User: An exposed phenylalanine in a loop near the start of this target looks like a natural handle for a binder. The target is a TetR/AcrR family transcriptional regulator from Actinomycetes, and the binder is a 75-residue minibinder. Here are the two chains.
Target: MPRFVDPVERRNAVGQAVWRVVKRSGLAGASVRAVAEEAGLSTGSLRHYFKEQRGLQRYAFELILERYEQRLTRIDPALPLREQIEEALWALLPVNPEQITEEQVRLEFLIQSRLDPELAVLAADDRAQAVRLTREAIIALRDAGQAPPGVDVEATALELLALVDGLAQAVALSPESMPAERLRQALRRWLDNLAGSGPIGAER
Starting binder: MDAPTKVFPAAILFIAFERLRREVRAANGTTGPNPAEDEAVIREVIRRYRRLHGGVSPETGEQLADLVRAFKRAA

Modelled complex:
């Protein structure tokens, strides 16, 4: 029988150290030595778990993905479908200082993964999950009569994901210019337009 | 009458399944198909969700199982 390791206790101390180092010095600065010093561990002790820097970089990204999953799974399934989807899209957006840091680190990881095939696998998995979530959101809205019956699910999901990605990047790069209320209004407007409500003042 | 909602929580639970499956496979050194391990991951995902929300609708559980089967066929 498979056993489930409790990742929370092992990750809390090392994960916090990795997080502080990455926030301060970027993913490139998250060496075994730097993280061990931050955590108050010997490098030998840390190398028992993380042989090289790539493992720490992978671990930092996995912590971000776990935080996304936790935000998604906490959404109340008794909410109306429209509200569940709004909350799911909101969970993908950096709306507080910690989440802004997460998005900055995520963007750095994605850029670095282009040059590292082992990291690229995890980056591709993250992308595939986002694509699935947006596709399933469009399908659920269509089936509930809250999107056109003939909606192009693939194209519409691509547009939604592009909106979420663009908003997240804008917040990560210019957090002071992107208040959370503006992000929520952008999502609501997009969903209203999908349901057949036109924007006020829309033209041909 | 069509079911009004393809269960959106099942899509969220599928994300949790993929993540936990990756962790379990890495911890156990699994490199090929392992249906018993995947079933244990599904049960654990449902157990965690039940703990958070007090229950899991039968429709959500069934649709998660369907998503997992479709995922495994495509792999």
């Amino acid at each position: 029988m498979p056993r489930f390791v409790d990742p929370v206790e092992r990750r809390n101390a090392v994960g916090q150290a990795v997080w502080r180092v990455v926030k301060r010095s970027g993913l490139a600065g998250a060496s075994v030595r730097a993280v061990a010093e931050e955590a108050g561990l010997s490098t030998g002790s840390l190398r028992h778990y993380f042989k090289e820097q790539r493992g720490l970089q992978r671990y930092a990204f996995e912590l971000i993905l776990e935080r996304y999953e936790q935000r998604l799974t906490r959404i109340d399934p008794a909410l109306p479908l429209r509200e569940q989807i709004e909350e799911a899209l909101w969970a993908l957006l950096p709306v507080n200082p910690e989440q802004i840091t997460e998005e900055q680190v995520r963007l750095e990881f994605l850029i670095q993964s282009r040059l590292d095939p082992e990291l690229a696998v995890l980056a591709a998995d993250d992308r595939a999950q986002a694509v699935r979530l947006t596709r399933e959101a469009i399908i659920a809205l269509r089936d509930a009569g809250q999107a056109p019956p003939g909606v192009d699910v693939e194209a519409t999901a691509l547009e939604l994901l592009a909106l979420v990605d663009g908003l997240a990047q804008a917040v990560a790069l210019s957090p002071e210019s992107m208040p959370a209320e503006r992000l929520r209004q952008a999502l609501r407007r997009w969903l209203d337009n999908l349901a057949g409500s036109g924007p006020i003042g829309a033209e041909r | 009458m069509d079911a009004p909602t393809k269960v959106f929580p099942a899509a969220i639970l599928f994300i949790a399944f993929e993540r936990l499956r990756r962790e379990v496979r890495a911890a156990n050194g699994t490199t090929g198909p392992n249906p018993a391990e995947d079933e244990a991951v599904i049960r654990e995902v449902i157990r965690r969700y039940r703990r958070l929300h007090g229950g899991v609708s039968p429709e959500t559980g069934e649709q998660l199982a369907d998503l997992v089967r479709a995922f495994k066929r495509a792999a």
What holds that phenylalanine, and what else is at the site?

Reply: The phenylalanine is the target's F4, and the binder's L20, V24 and E44 lie against it. Further along, the binder's F8 sits among the target's L81, Q84, I85, A88 and L133, while binder Y49 and H53 meet the stretch from T73 to P77. The structures are computed, and every effect on binding comes from how a structure prediction model scores the interface, not from an experiment.

User: Start with Y49, on the binder's second helix, where it packs against the target's T73 and P77. What does Y49R do?

Reply: This design is predicted to bind worse, so the starting binder remains the parent. R49 hydrogen-bonds to the backbone of T73 but loses P77, and the binder's L52 loses T73. Probably the new polar contact doesn't repay the lost ring packing.

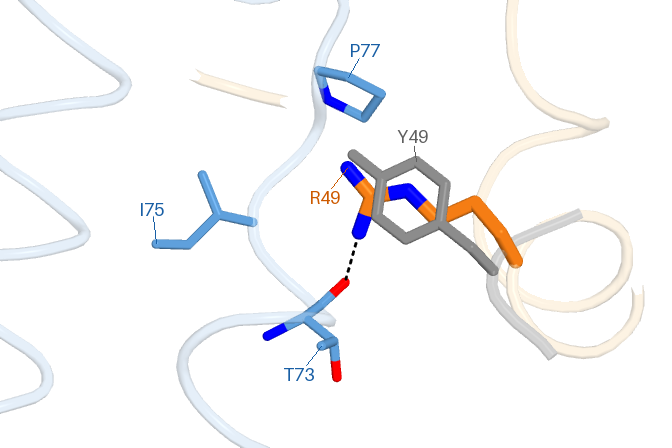
Y49R, with the old side chain in gray, the new one in orange and the target's T73, I75 and P77 in blue. Each close-up shows one of several predicted models, with close polar atoms joined by dashes; the text counts only contacts that most of the models share.

User: Next is R19, on helix 1. It lies along the target's L65, E66 and E69 and forms a salt bridge with E69. What about R19H?

Reply: Predicted binding is about unchanged, and the parent stays. H19 still touches L65 and E69 and gains a hydrogen bond to the target's Q129, which may offset the lost salt bridge.

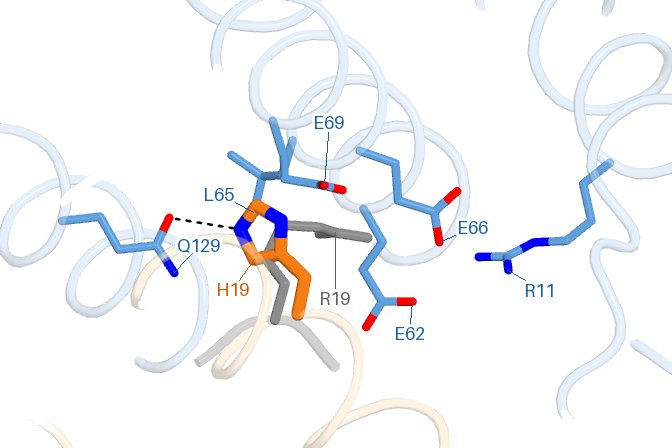
R19H beside the target's L65, E66, E69 and Q129.

User: Back to Y49 and its contacts with T73 and P77. What if the substitution is Y49T?

Reply: It is predicted to destabilize the complex by a large margin, and the parent is kept. T49 has no steady contact with the target, and the whole binder shifts in the model. Threonine is probably too small to replace the tyrosine ring.

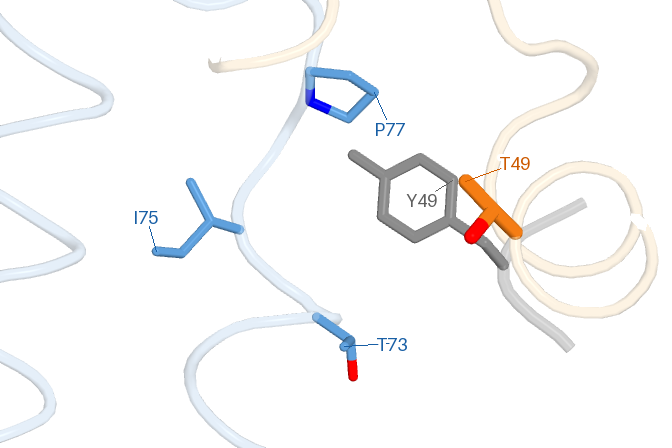
Y49T near the target's T73, I75 and P77.

User: One helical turn on, L52 packs against the target's T73. How does L52Y fare?

Reply: The model sees no real difference in binding, so the substitution isn't carried forward. Y52 rests on the target's R74 instead of T73, perhaps simply exchanging one modest contact for another.

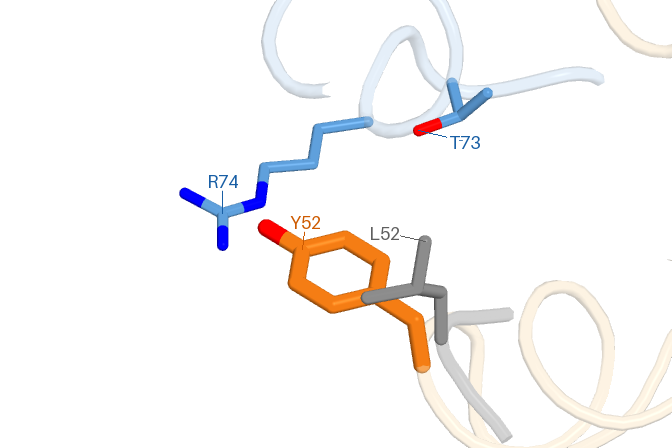
L52Y with the target's T73 and R74.

User: Y49L would keep position 49 greasy but remove the ring that meets T73 and P77. Does that work?

Reply: The design is predicted to bind much worse, and the parent stands. L49 keeps T73 but loses P77. The pose also shifts: the binder's F8 gives up Q84, I85 and L133 and touches P77 instead. Greasiness alone seems not to replace an aromatic ring here.

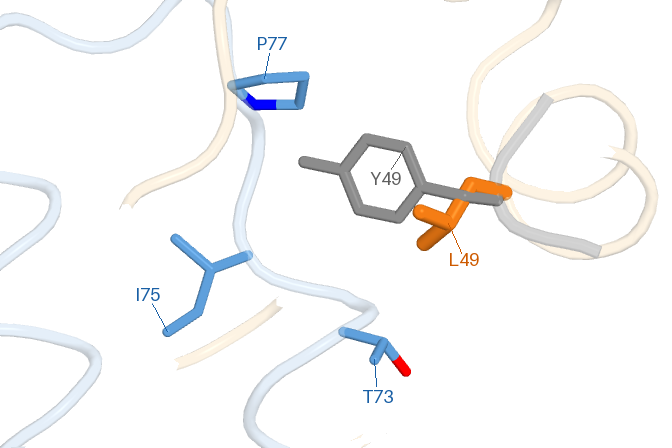
Y49L beside the target's T73, I75 and P77.

User: On helix 1, I12 packs against the target's L72 and T73. What does I12E do?

Reply: It is predicted to diminish binding severely, so it is dropped. The model no longer settles on a reliable placement for the binder, which leaves no new contacts to interpret. A likely cause is the negative charge placed where a greasy side chain met L72.

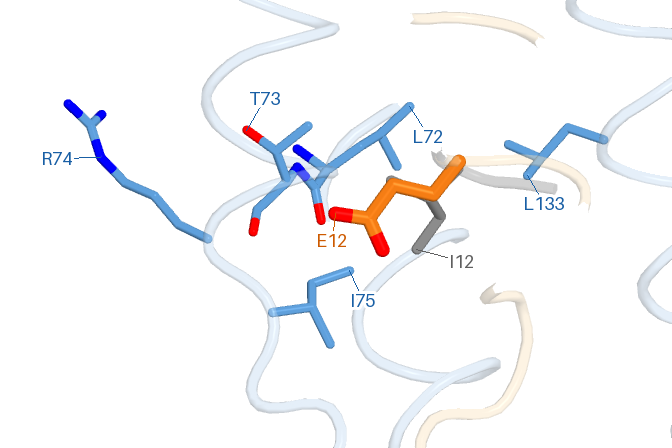
I12E, laid onto the parent's pose, with the target's L72, T73, R74, I75 and L133.

User: Return to R19, with its salt bridge to E69 and its contacts with L65 and E66. What about R19Q?

Reply: This one is predicted to bind worse, and the parent is unchanged. Q19 touches L65 and E69 and hydrogen-bonds to the backbone of L65, but the salt bridge is gone. That loss may contribute, yet H19 lost it too without a clear penalty, so the contacts don't fully explain the result.

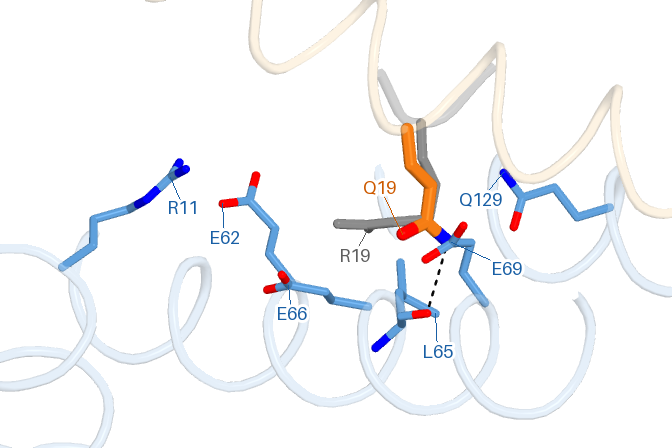
R19Q near the target's L65, E66, E69 and Q129.

User: And a much larger side chain at position 12, where isoleucine meets L72 and T73: I12W?

Reply: Predicted binding stays level, and the parent keeps I12. W12 holds both old contacts, adds the target's I75 and A88, and hydrogen-bonds to the backbone of L72. Meanwhile the binder's I15 loses L133 and L52 loses T73, which may cancel the gain.

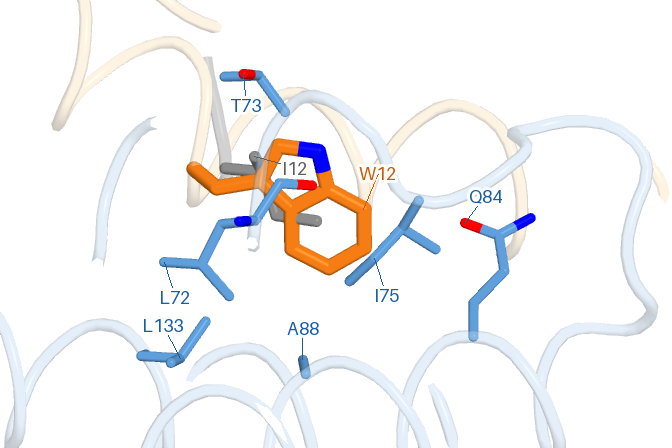
I12W among the target's L72, T73, I75 and A88.

User: E18, on helix 1, packs against the target's Q129 and forms a salt bridge with R132. What happens with E18M?

Reply: The design is predicted to bind better, so it becomes the new parent, with M18. Methionine keeps Q129 but gives up the salt bridge, while the binder's R22 gains one with the target's E62. An uncharged, flexible side chain may suit this spot, though the contacts can't separate that from the change at R22.

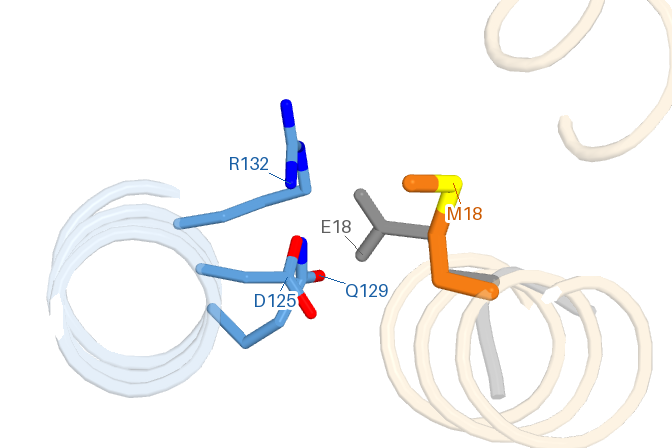
E18M beside the target's D125, Q129 and R132.

User: With M18 in place, E23 on helix 1 has a salt bridge with the target's R11. What does E23D change?

Reply: Very little: predicted binding is about the same, and the parent keeps E23. D23 makes no steady contact with the target, perhaps because its side chain is shorter. The bridge to R11 therefore seems to add little.

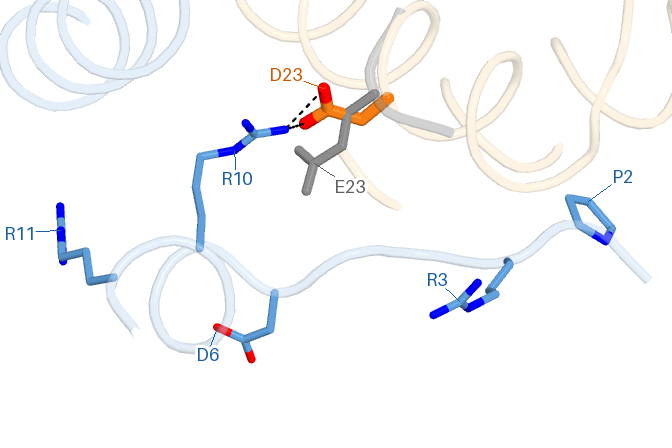
E23D with the target's P2, R3, D6, R10 and R11.

User: Position 49 again, in the M18 parent, where tyrosine still packs on T73 and P77. How about Y49S?

Reply: It is predicted to destabilize the complex, and the parent stays. S49 has no steady contact with the target. The binder's P9 picks up P77, but the salt bridges from R22 to E62 and from E23 to R11 disappear. Serine is probably too small to fill the tyrosine's place.

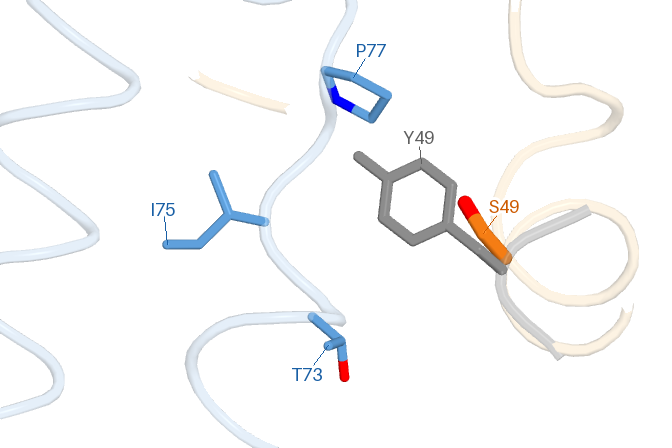
Y49S near the target's T73, I75 and P77.

User: H53 follows the second helix. Its side chain hydrogen-bonds to the backbone of the target's T73 and I75, and it packs against R74 and P77. What about H53F?

Reply: Binding is predicted to be far worse, so H53 remains. The model finds no dependable pose, and new contacts can't be read. Phenylalanine keeps a ring but can't form side-chain hydrogen bonds, a likely reason for the drop.

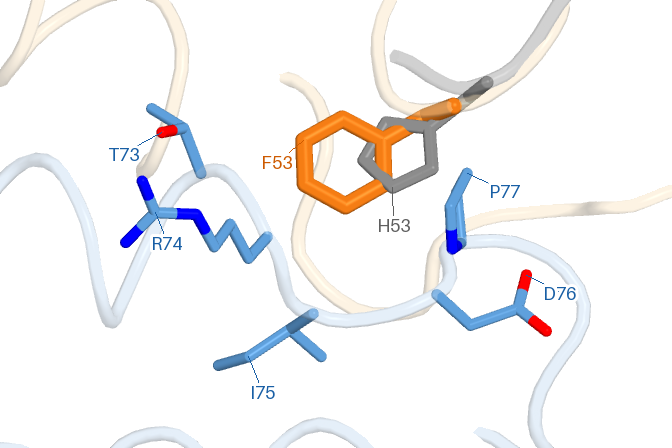
H53F, laid onto the parent's pose, with the target's T73, R74, I75, D76 and P77.

User: E23 pairs with the target's R11. What if it becomes greasy, as E23L?

Reply: The complex is predicted to be strongly destabilized, and the substitution is rejected. L23 lies against the target's E62 and E66, and the pose shifts: the binder's I15 loses L72, and R19 loses E66 but pairs with D126. A greasy side chain beside two acidic ones is probably a poor match.

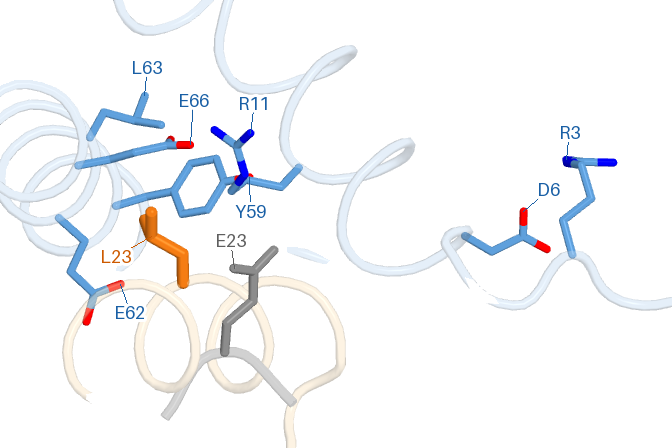
E23L beside the target's R11, Y59, E62 and E66.

User: F14, on helix 1, packs against the target's R132. Would F14H do as well?

Reply: No, it is predicted to bind worse, and the parent keeps F14. H14 still packs on R132 and adds a hydrogen bond to Q129. Elsewhere, the binder's H53 loses its hydrogen bond to the backbone of I75. Histidine's more polar ring may suit this place less well, but the local contacts alone don't show why.

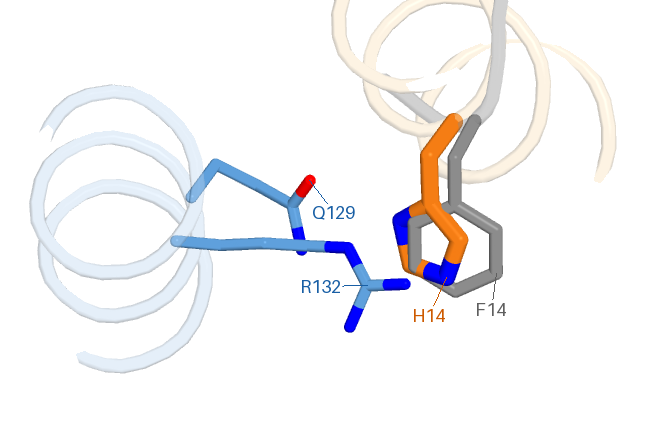
F14H with the target's Q129 and R132.

User: Y49F removes only the hydroxyl from the ring packed on T73 and P77. Does that matter?

Reply: Hardly, as predicted binding is about the same, and the parent keeps Y49. F49 holds both T73 and P77, and the binder's P9 also reaches P77. The ring seems to matter more than the hydroxyl.

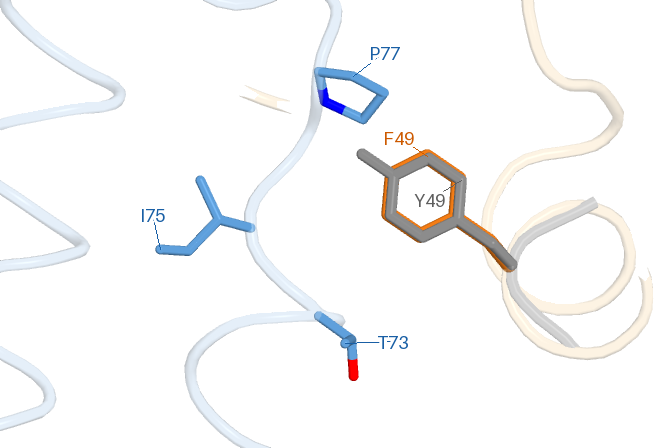
Y49F beside the target's T73, I75 and P77.

User: P9 itself, on helix 1, only grazes the target's P77 and Q84. What does P9V do?

Reply: It is predicted to boost binding, so the parent now carries both M18 and V9. V9 itself only brushes Q84. The binder's P4, however, now packs on the target's A140, D143 and A144, while I15 loses L72 and E23 loses R11. The benefit may come through P4's new contacts rather than from valine's own.

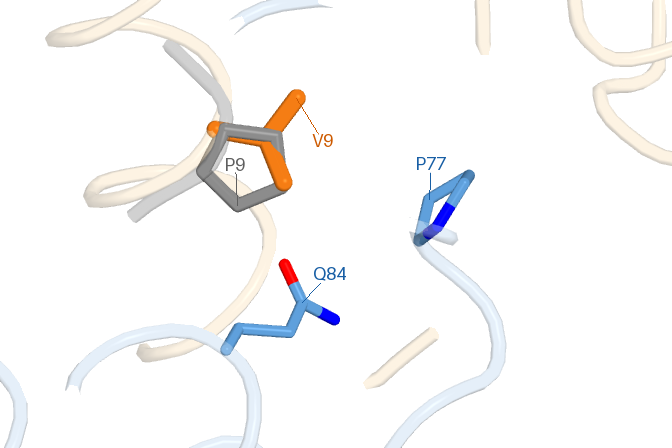
P9V near the target's P77 and Q84.

User: Does Y49F behave differently in this new parent, where Y49 still packs on T73 and P77?

Reply: Once more the predicted change is negligible, and Y49 stays. F49 keeps the same two contacts, which again suggests that the hydroxyl adds little.

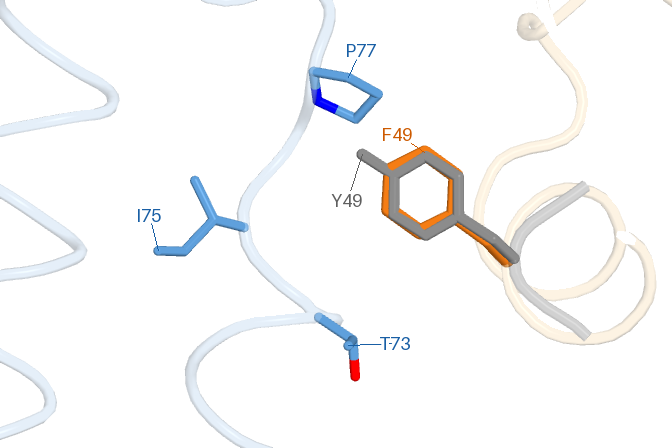
Y49F in the V9 parent, with the target's T73, I75 and P77.

User: Which design comes out best overall?

Reply: The one carrying E18M and P9V. It is predicted to bind far better than the starting binder, and its modelled interface is confident.
Best design: MDAPTKVFVAAILFIAFMRLRREVRAANGTTGPNPAEDEAVIREVIRRYRRLHGGVSPETGEQLADLVRAFKRAA

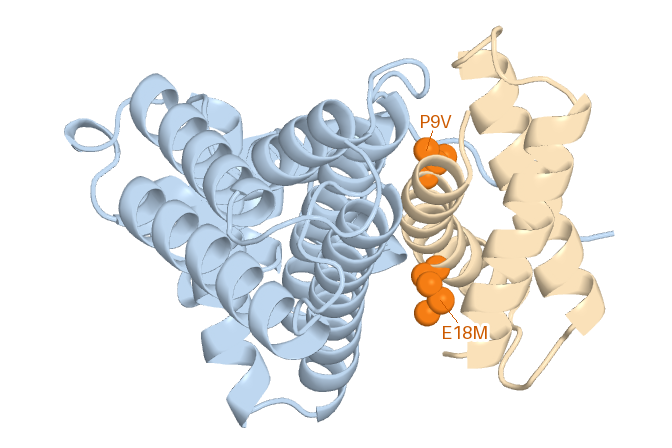
The whole complex, with the target in pale blue, the binder in pale orange and the side chains that differ from the start as orange spheres.

User: So what does this target want from a binder?

Reply: The predictions favor an aromatic ring at 49, against T73 and P77. Tyrosine and phenylalanine score alike, while leucine, threonine, serine and arginine all fall behind. At 53, keep histidine, which hydrogen-bonds to the target's backbone; phenylalanine, the only alternative tried, fails badly.

On helix 1, position 12 needs a greasy side chain near L72. Isoleucine and tryptophan both serve, but glutamate should be avoided. Position 14 favors phenylalanine over histidine against R132. At 18, methionine is favored over glutamate despite the lost salt bridge, and at 9, valine over proline, though in both cases contacts elsewhere changed too.

Near the target's acidic E62, E66 and E69, arginine or histidine suits position 19, and glutamine is weaker. Position 23 accepts glutamate or aspartate but not leucine. Position 52 tolerates leucine or tyrosine.

F8 in its greasy pocket, and L20 and V24 against the target's F4, also line the modelled interface. They were never varied, so their importance is an expectation rather than a tested prediction.